# Shaping an antibody against a DUF465 protein

Our target is a bacterial DUF465 domain-containing protein, or possibly one domain of it: MLHEYRDVIAKLKVEDKYFEKMFEKHNALDEEIAQLEKNMADQFEIEKMKKEKLKLKDQVYSHIMTYKKENNL

Our starting binder is an antibody Fv: VH: EVKLEESGGGLVQPGGSMKLSCATSGFDFKDYVMDWVRQSPEKGLEWVAEIAPPSLNSATYYAESVKGRFTISRDDSKRRVYLQMNTLRAEDTGIYYCTGGDFLDYPLEYWGQGTLVTVSA VL: DVVMTQTPLSLPVSLGNQASISCRSSQSLVDSDGETYLHWYLQKPGQSPKLLIYKVSKQASGVPDRFSGSGSGTDFTLKISRVEAEDLGVYFCSQDSHEPVTFGSGTKLEIK

This is the structural model for those sequences.
């Protein structure tokens, strides 16, 4: 799925420490949300984490598109 | 409840054209990658085409076997994805599934019921 | 294209027993980002495929814990610890590490 964009993610993770941290935080939230839903935890807490994950996803996508522009991709 | 419903399949002669449609509901369609996957007894499951969300410029990708003949598109206001199929061949026969996934989270998570396309003389 | 080879093609099993399905790829499935995009689907009779396991071992939403995935590189396994009647159907592995996405030919799980 979107292999061109995976290649950009791989480059950004090496070249941009802020991006790497943001991408890792997104993935960590995804795993935590899955675990909390499986354990039927507090729905308010799950919703809060989902909103934070969505914000990180938007930032990840924005960095990908900026990288592609700056490198004529 | 997530729903994907394909339509537009049927019988068509070789060299003909057909347009498939997929109506979706129950998820944030504009944030999803949408794909077409087909299934036949001879080739099994075969990926056909993919379209990225608008936030990734709705980029399109095609299997080599359909490149130049098929066009994937999306209408985010209507939550629909389409597959325009031109110059159809016997090997394009199969059940066509509309599929969707969140690029960073899940692969092809949601699948429709499929629509049958038969290319026969 | 990456060839996905499943074994066995047919797997008769008694209810309550363990089932194990193998999937082997013609190339390493470790992608440029360090992830392994190996997935498992179940297609029940008359239905479309449904995601069970993604990225080797992660369970999709609503999938019972009796389903587990493992493996690395080119060699992967799906296990069902206690087969139930609702588990019957055709299991497909899929890779999304290399273009194009490719699928195994399927393993039919059936009652012995």
């Amino acid at each position: 799925m979107l292999h061109e964009y995976r290649d950009v993610i791989a480059k950004l993770k090496v070249e941009d420490k802020y991006f790497e941290k943001m991408f890792e935080k997104h993935n960590a939230l995804d795993e935590e949300i899955a675990q909390l839903e499986k354990n039927m935890a507090d729905q308010f807490e799950i919703e809060k984490m989902k909103k934070e994950k969505l914000k990180l996803k938007d930032q990840v996508y924005s960095h990908i598109m900026t990288y592609k522009k700056e490198n004529n991709l | 409840e997530v729903k994907l419903e394909e339509s537009g399949g049927g019988l068509v002669q070789p060299g003909g054209s057909m347009k498939l449609s997929c109506a979706t509901s129950g998820f944030d369609f504009k944030d999803y990658v949408m794909d077409w996957v087909r299934q036949s007894p001879e080739k099994g499951l075969e990926w056909v085409a993919e379209i990225a969300p608008p936030s990734l410029n709705s980029a399109t990708y095609y299997a080599e076997s359909v490149k130049g003949r098929f066009t994937i598109s999306r209408d985010d206001s209507k939550r629909r994805v389409y597959l325009q199929m031109n110059t159809l061949r016997a090997e394009d026969t199969g059940i066509y599934y509309c599929t969707g996934g969140d690029f960073l989270d899940y692969p092809l998570e949601y699948w429709g019921q499929g629509t049958l396309v038969t290319v026969s003389a | 294209d990456v060839v996905m080879t499943q074994t066995p093609l047919s797997l008769p099993v008694s209810l309550g027993n363990q089932a194990s399905i193998s999937c082997r790829s013609s190339q390493s499935l470790v992608d440029s980002d360090g992830e392994t995009y190996l997935h498992w689907y179940l297609q029940k009779p008359g239905q479309s495929p449904k995601l069970l396991i993604y990225k080797v071992s992660k369970q999709a939403s609503g999938v019972p814990d009796r389903f587990s995935g493992s493996g690395s590189g080119t060699d992967f396994t799906l296990k069902i610890s206690r087969v139930e009647a609702e588990d019957l159907g055709v299991y497909f592995c899929s890779q999304d590490s290399h273009e194009p996405v490719t699928f195994g030919s399927g393993t039919k799980l059936e009652i012995k």

Antibody residues carry HC or LC, for heavy or light chain, and are numbered sequentially along each chain. Residues without a prefix belong to the target. Every structure and outcome here is a model's prediction, plausible but untested by experiment.

The site is mostly helical, with Met1 and Leu2 in a loop at the N-terminus. It offers a hydrophobic surface that includes Tyr5, Ile9, Phe23, Val60, Tyr61 and Met65, along with charged residues such as Arg6, Asp30 and Lys57. At the start, HC CDR-H2 lies against Leu2, Tyr5 and Met65, HC CDR-H3 stretches from the N-terminus to Lys57, and LC CDR-L3 meets Met1, His3 and Arg6.

Each trial mutates the best design so far, which we call the parent.

## Trial 1: HC L56F and LC D96N

We begin with HC L56F and LC D96N, and predicted affinity is much lower. In CDR-H2, HC Phe56 touches Tyr5, Tyr61 and Met65 as the leucine does, but loses the backbone hydrogen bond to Tyr5. In CDR-L3, LC Asp96 has a salt bridge to Arg6 and hydrogen bonds to Met1 and His3, whereas the neutral asparagine keeps only a backbone bond to Arg6. Dismantling that network is a plausible cause, though we cannot separate the two mutations.

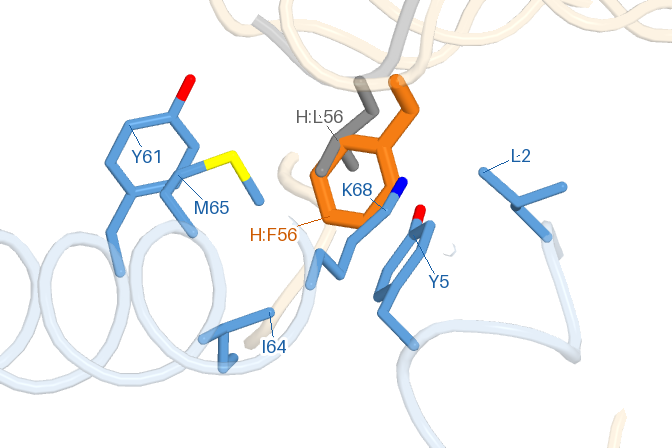
HC L56F near Tyr5, Tyr61 and Met65, with the old binder overlaid on the new pose, the old side chain in gray, the new one in orange and target residues in blue. Dashes in these pictures mark polar contacts in a single prediction; some don't hold up in repeat predictions, and the text doesn't count them.

## Trial 2: HC S55A, L104F, D105R and Y106G

Together, HC S55A, L104F, D105R and Y106G are predicted to be advantageous. In CDR-H3, HC Phe104 keeps the leucine's contacts with His26, Lys57, Val60 and Tyr61, and its larger ring also reaches Phe23. HC Asp105 pairs with Lys53 and Lys57 but sits close to the acidic Asp30. Arginine gives up those lysines and forms a salt bridge with Asp30 instead.

HC Ala55 settles against Tyr61, and HC Gly106 replaces a tyrosine that only grazes the target. Better hydrophobic filling and relief of repulsion may both contribute. All four mutations go forward in the new parent.

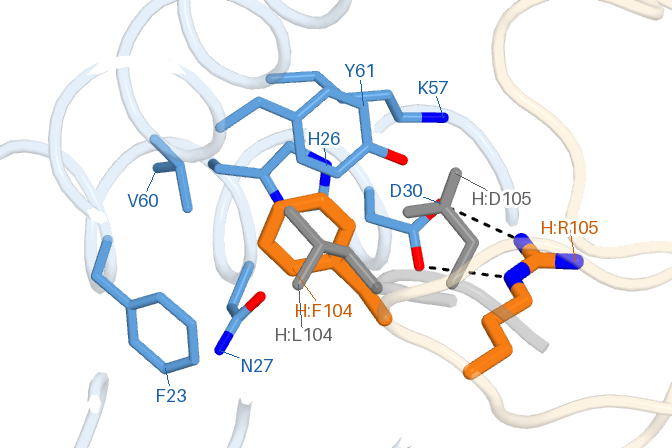
HC L104F and D105R among Phe23, His26, Asp30, Lys57, Val60 and Tyr61.

## Trial 3: HC E50G, P53A, F104Q and LC D33Y

HC E50G, P53A and F104Q, combined with LC D33Y, are predicted to be severely damaging. HC Gln104 leaves the hydrophobic patch and hydrogen-bonds to Asp30. The pose shifts, and HC Leu56 comes away from Tyr61 and Met65. HC Gly50 has only a marginal contact, like the glutamate in the parent. New hydrogen bonds, from the HC Ala53 backbone to Tyr5 and from LC Tyr33 to Asp7, apparently cannot make up for the lost packing, so we keep the parent.

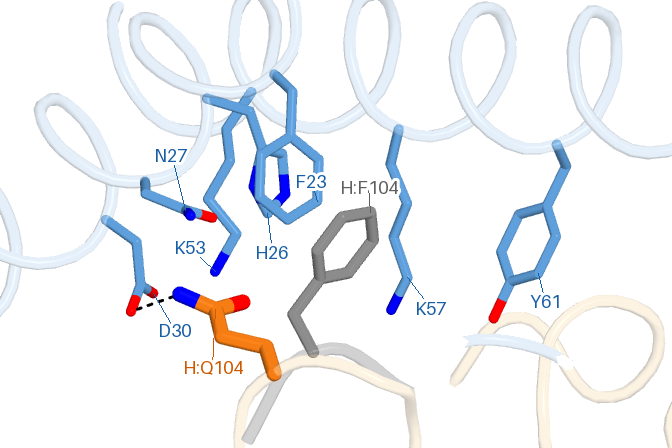
HC F104Q with Phe23, His26, Asp30, Lys57 and Tyr61.

## Trial 4: HC L56E, A59R and LC D31E, Y37W

With HC L56E and A59R plus LC D31E and Y37W, predicted affinity is lower. HC Glu56 gains a salt bridge to Lys68 but lies near Glu4 and no longer touches Tyr61. HC Arg59 does the reverse, pairing with Glu4 while lying near Lys68. Each new attraction thus brings a repulsion, and HC Tyr61 also loses its hold on Glu4. The LC substitutions both preserve contact with Arg6, so suspicion falls on the HC charges, without proof. None is kept.

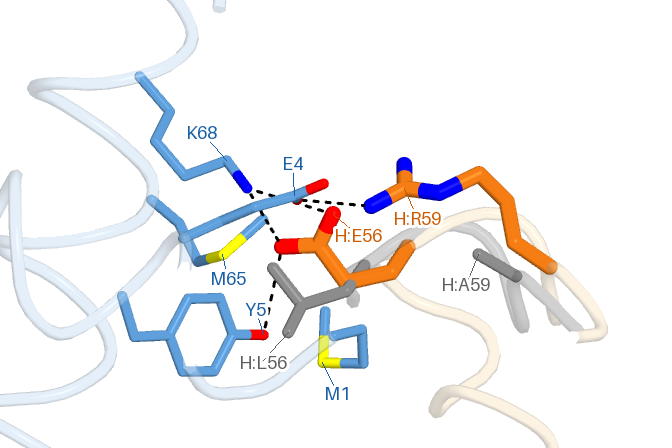
HC L56E and A59R near Glu4, Tyr5, Met65 and Lys68, with the old binder overlaid on the new pose.

## Trial 5: HC P107D

HC P107D is predicted to be tolerated, with essentially no change. The CDR-H3 proline rests against Leu2, while the aspartate finds no stable partner. The salt bridge from HC Arg105 to Asp30 also disappears, which suggests that neither contact is indispensable. With nothing gained, the parent stays.

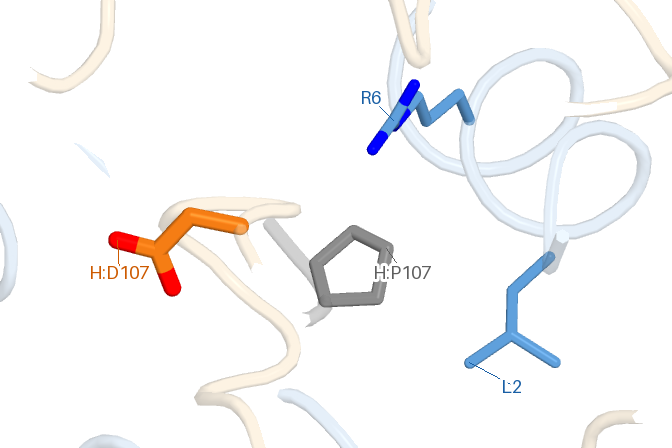
HC P107D beside Leu2 and Arg6.

## Trial 6: HC P53D and L56K

Predicted affinity falls sharply with HC P53D and L56K. HC Asp53 hydrogen-bonds to Tyr5, and HC Lys56 forms a salt bridge with Glu4. The lysine still touches Tyr5 but abandons Tyr61 and Met65, a surface that probably suits a compact hydrocarbon better than a charge. Losing the proline may also loosen CDR-H2. We discard both mutations.

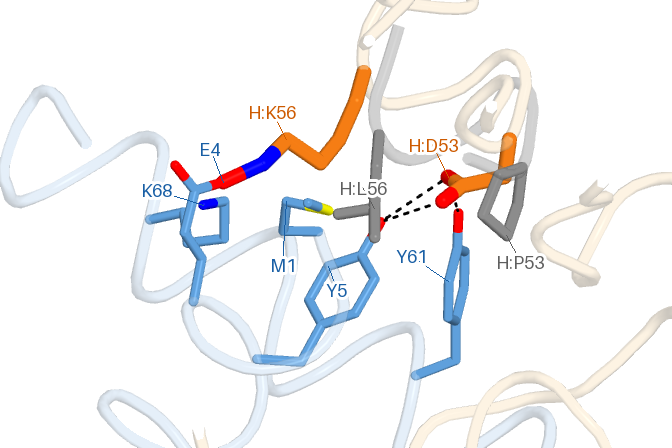
HC L56K and P53D near Glu4, Tyr5 and Tyr61, with the old binder overlaid on the new pose.

## Trial 7: HC D102V and R105N

The CDR-H3 pair HC D102V and R105N is predicted to be damaging. HC Val102 touches Lys57 but cannot form the aspartate's salt bridge, and HC Asn105 reduces the ion pair with Asp30 to a hydrogen bond. HC Phe104 gains contact with Ile9, yet the loss of charge complementarity seems to matter more. The parent stands.

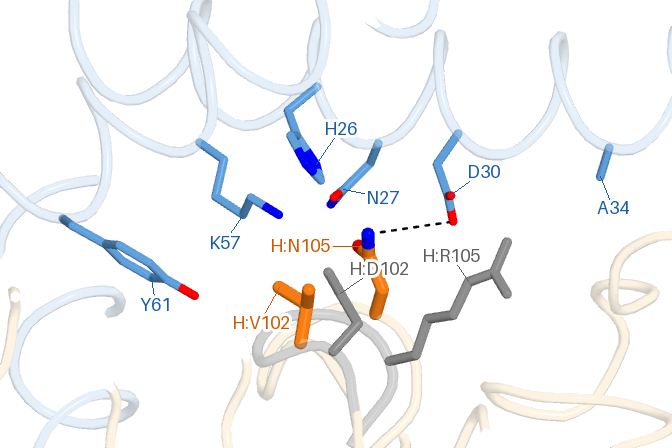
HC D102V and R105N with Asp30, Lys57 and neighboring target residues.

## Trial 8: LC Y54R

For the framework mutation LC Y54R, predicted affinity is lower. The tyrosine just brushes Asp30, so you might expect an arginine to pair with that acid, but it makes no lasting target contact. Elsewhere, LC Asp65 loses its salt bridge to Lys38 while HC Asp31 gains one to Lys57. These contacts do not clearly explain the result, and the tyrosine stays.

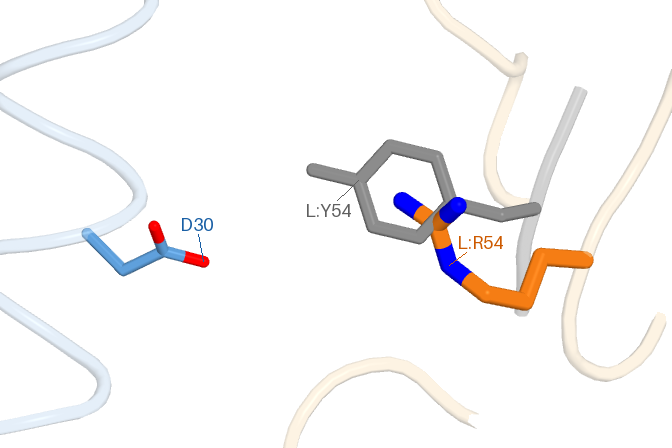
LC Y54R near Asp30.

## Trial 9: HC F103T and LC D96Q

HC F103T with LC D96Q is predicted to be strongly damaging. HC Phe103 nestles among Leu2, Tyr5, Ile9 and Tyr61, whereas the small, polar threonine ends up by Asn27 and Asp30. LC Gln96 loses Arg6 and finds no steady replacement. The pose shifts, and HC Asp102 parts from Lys57. We have probably removed both a hydrophobic and an electrostatic anchor, though their shares are unknown. Neither mutation goes forward.

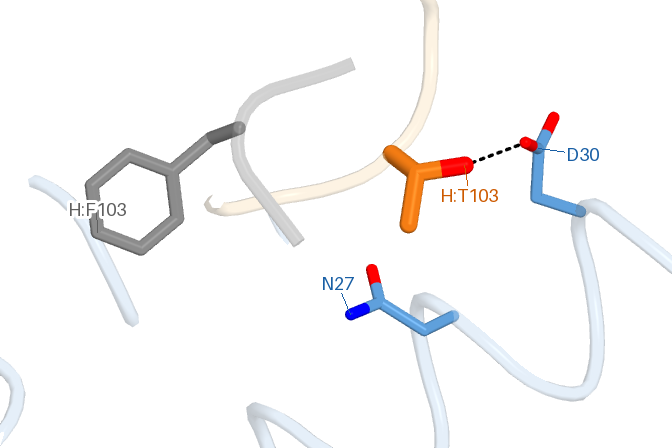
HC F103T near Asn27 and Asp30, with the old binder overlaid on the new pose.

## Trial 10: HC D102N

HC D102N alone gives a much lower predicted affinity. Asparagine has nearly the shape of aspartate but no charge. The salt bridge to Lys57 gives way to a hydrogen bond with Asp30, the pose shifts, and HC Phe103 moves off Leu2 toward Asn27 and Asp30. Taken with the valine in trial 7, this suggests that the negative charge matters, perhaps by helping to position CDR-H3. We keep the aspartate.

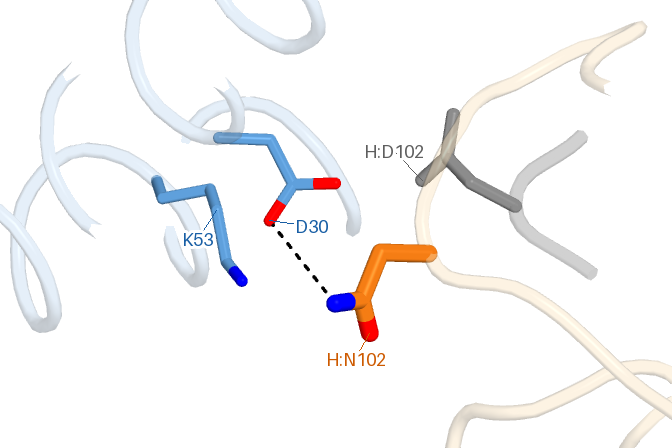
HC D102N with Asp30 and Lys53, with the old binder overlaid on the new pose.

## Trial 11: HC R105E

Reversing a charge with HC R105E is predicted to be damaging. The salt bridge to Asp30 becomes an encounter between like charges, resembling that of the starting aspartate. Since the bridge vanishes in trial 5 without an evident penalty, the repulsion may matter more than the missing attraction. The arginine remains.

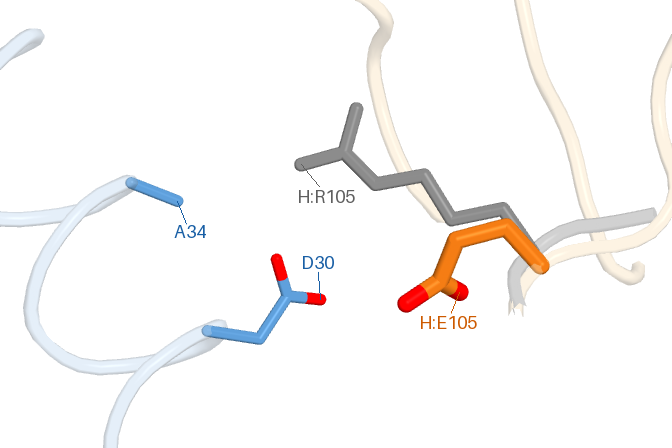
HC R105E near Asp30 and Ala34.

## Trial 12: HC F104E

With HC F104E, predicted affinity again drops. The ring's contacts with Phe23, His26, Lys57, Val60 and Tyr61 all go, and the glutamate lies unfavorably close to Asp30. This single mutation supports what the glutamine in trial 3 suggests: the patch favors a hydrophobic side chain. The parent is unchanged.

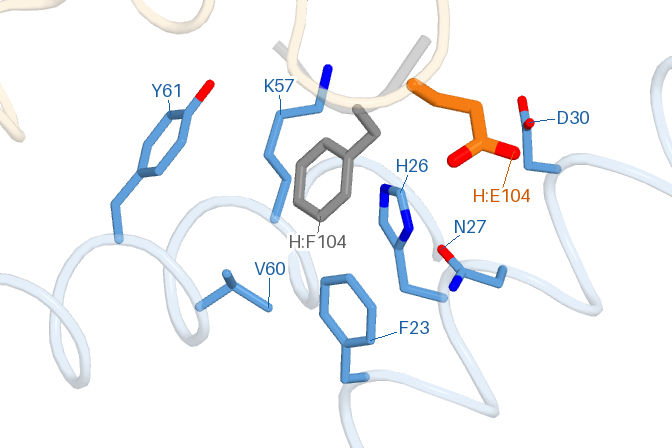
HC F104E among Phe23, His26, Asp30, Lys57, Val60 and Tyr61.

## Trial 13: HC D31E

Predicted affinity is higher with HC D31E, in CDR-H1. The aspartate touches Lys57 and makes a backbone hydrogen bond to Tyr61. The glutamate gives up both and leans against Leu54, while remaining near the acidic Asp58. Its extra methylene may offer useful nonpolar contact, although the contacts explain the gain only weakly. This design becomes the parent.

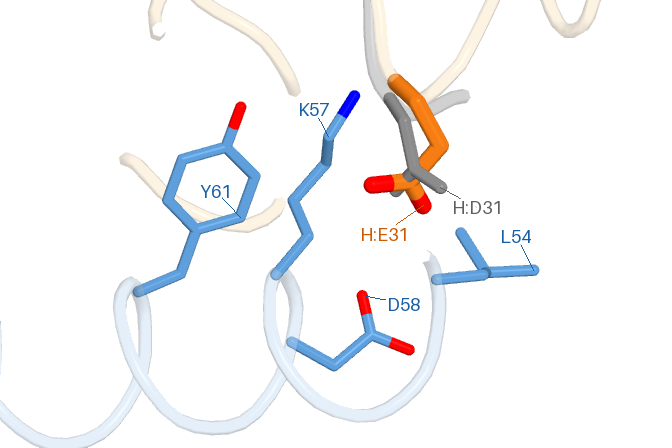
HC D31E with Leu54, Lys57, Asp58 and Tyr61.

## Trial 14: HC D28F and LC S32D

HC D28F and LC S32D are predicted to be tolerated, leaving affinity about level. HC Phe28 makes fuller contact with Leu54 than the aspartate does. In CDR-L1, LC Asp32 replaces a hydrogen bond to Asp7 with a repulsion, although LC Asp31 is no longer close to that acid. The effects may cancel, or each may be small. We stay with the parent.

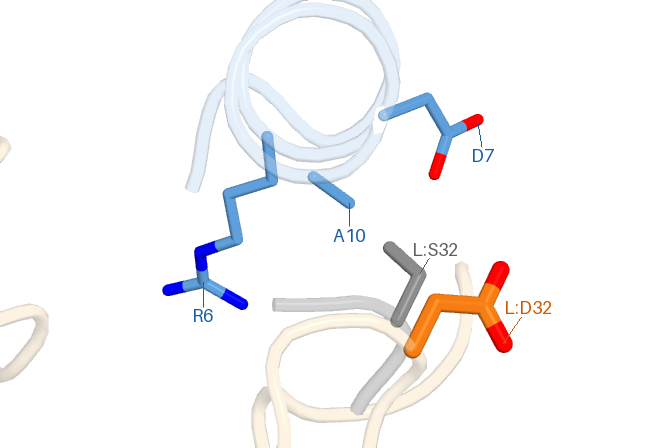
LC S32D near Arg6, Asp7 and Ala10.

## Trial 15: HC P107A and LC D33I

The combination of HC P107A and LC D33I is predicted to be advantageous. HC position 107 only skims Met1, before and after. In CDR-L1, LC Asp33 makes glancing contacts, whereas isoleucine fits against Ile9, Ala10 and Phe23 and its backbone hydrogen-bonds to Lys13.

LC Asp31 loses its salt bridge to Arg6 and LC Ser32 its bond to Asp7, while the HC Glu31 backbone gains a hydrogen bond to Lys57. The new hydrophobic packing is the likeliest source of the gain, though the isoleucine is never tested alone. Both mutations are kept.

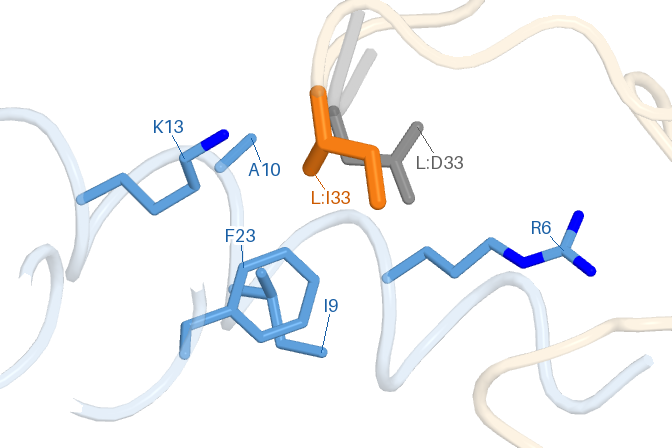
LC D33I among Ile9, Ala10, Lys13 and Phe23.

## The final design

The design from trial 15 is the best overall, with a predicted affinity far higher than at the start and a confidently modelled interface. It carries HC D31E, S55A, L104F, D105R, Y106G and P107A, together with LC D33I.

Its sequence is: VH: EVKLEESGGGLVQPGGSMKLSCATSGFDFKEYVMDWVRQSPEKGLEWVAEIAPPALNSATYYAESVKGRFTISRDDSKRRVYLQMNTLRAEDTGIYYCTGGDFFRGALEYWGQGTLVTVSA VL: DVVMTQTPLSLPVSLGNQASISCRSSQSLVDSIGETYLHWYLQKPGQSPKLLIYKVSKQASGVPDRFSGSGSGTDFTLKISRVEAEDLGVYFCSQDSHEPVTFGSGTKLEIK

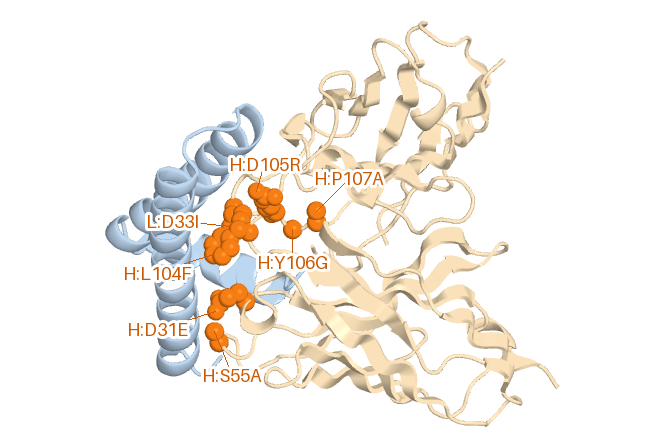
The whole final complex, with the target in pale blue, the binder in pale orange and the side chains that differ from the start as orange spheres.

## What this target wants from a binder

The predictions favor covering the hydrophobic surface with aromatic rings at HC 103, against Leu2, Tyr5, Ile9 and Tyr61, and at HC 104, against Phe23, His26 and Val60. Around these, they favor leucine at HC 56 over Tyr5, Tyr61 and Met65, and isoleucine at LC 33 over Ile9, Ala10 and Phe23. Among these positions, only HC 104 is tested by a single mutation.

Among the charges, they favor aspartate at HC 102 for Lys57, arginine at HC 105 beside Asp30, and glutamate at HC 31 reaching Leu54. Aspartate at LC 96 also looks worth preserving for Arg6 and the N-terminus, although it is only changed alongside other residues.

They disfavor acids next to Asp30, neutral amides in place of the anchoring aspartates, arginine at LC 54, and polar or charged side chains on the hydrophobic surface. In these models, designs that trade that packing for a new hydrogen bond or salt bridge fare worse.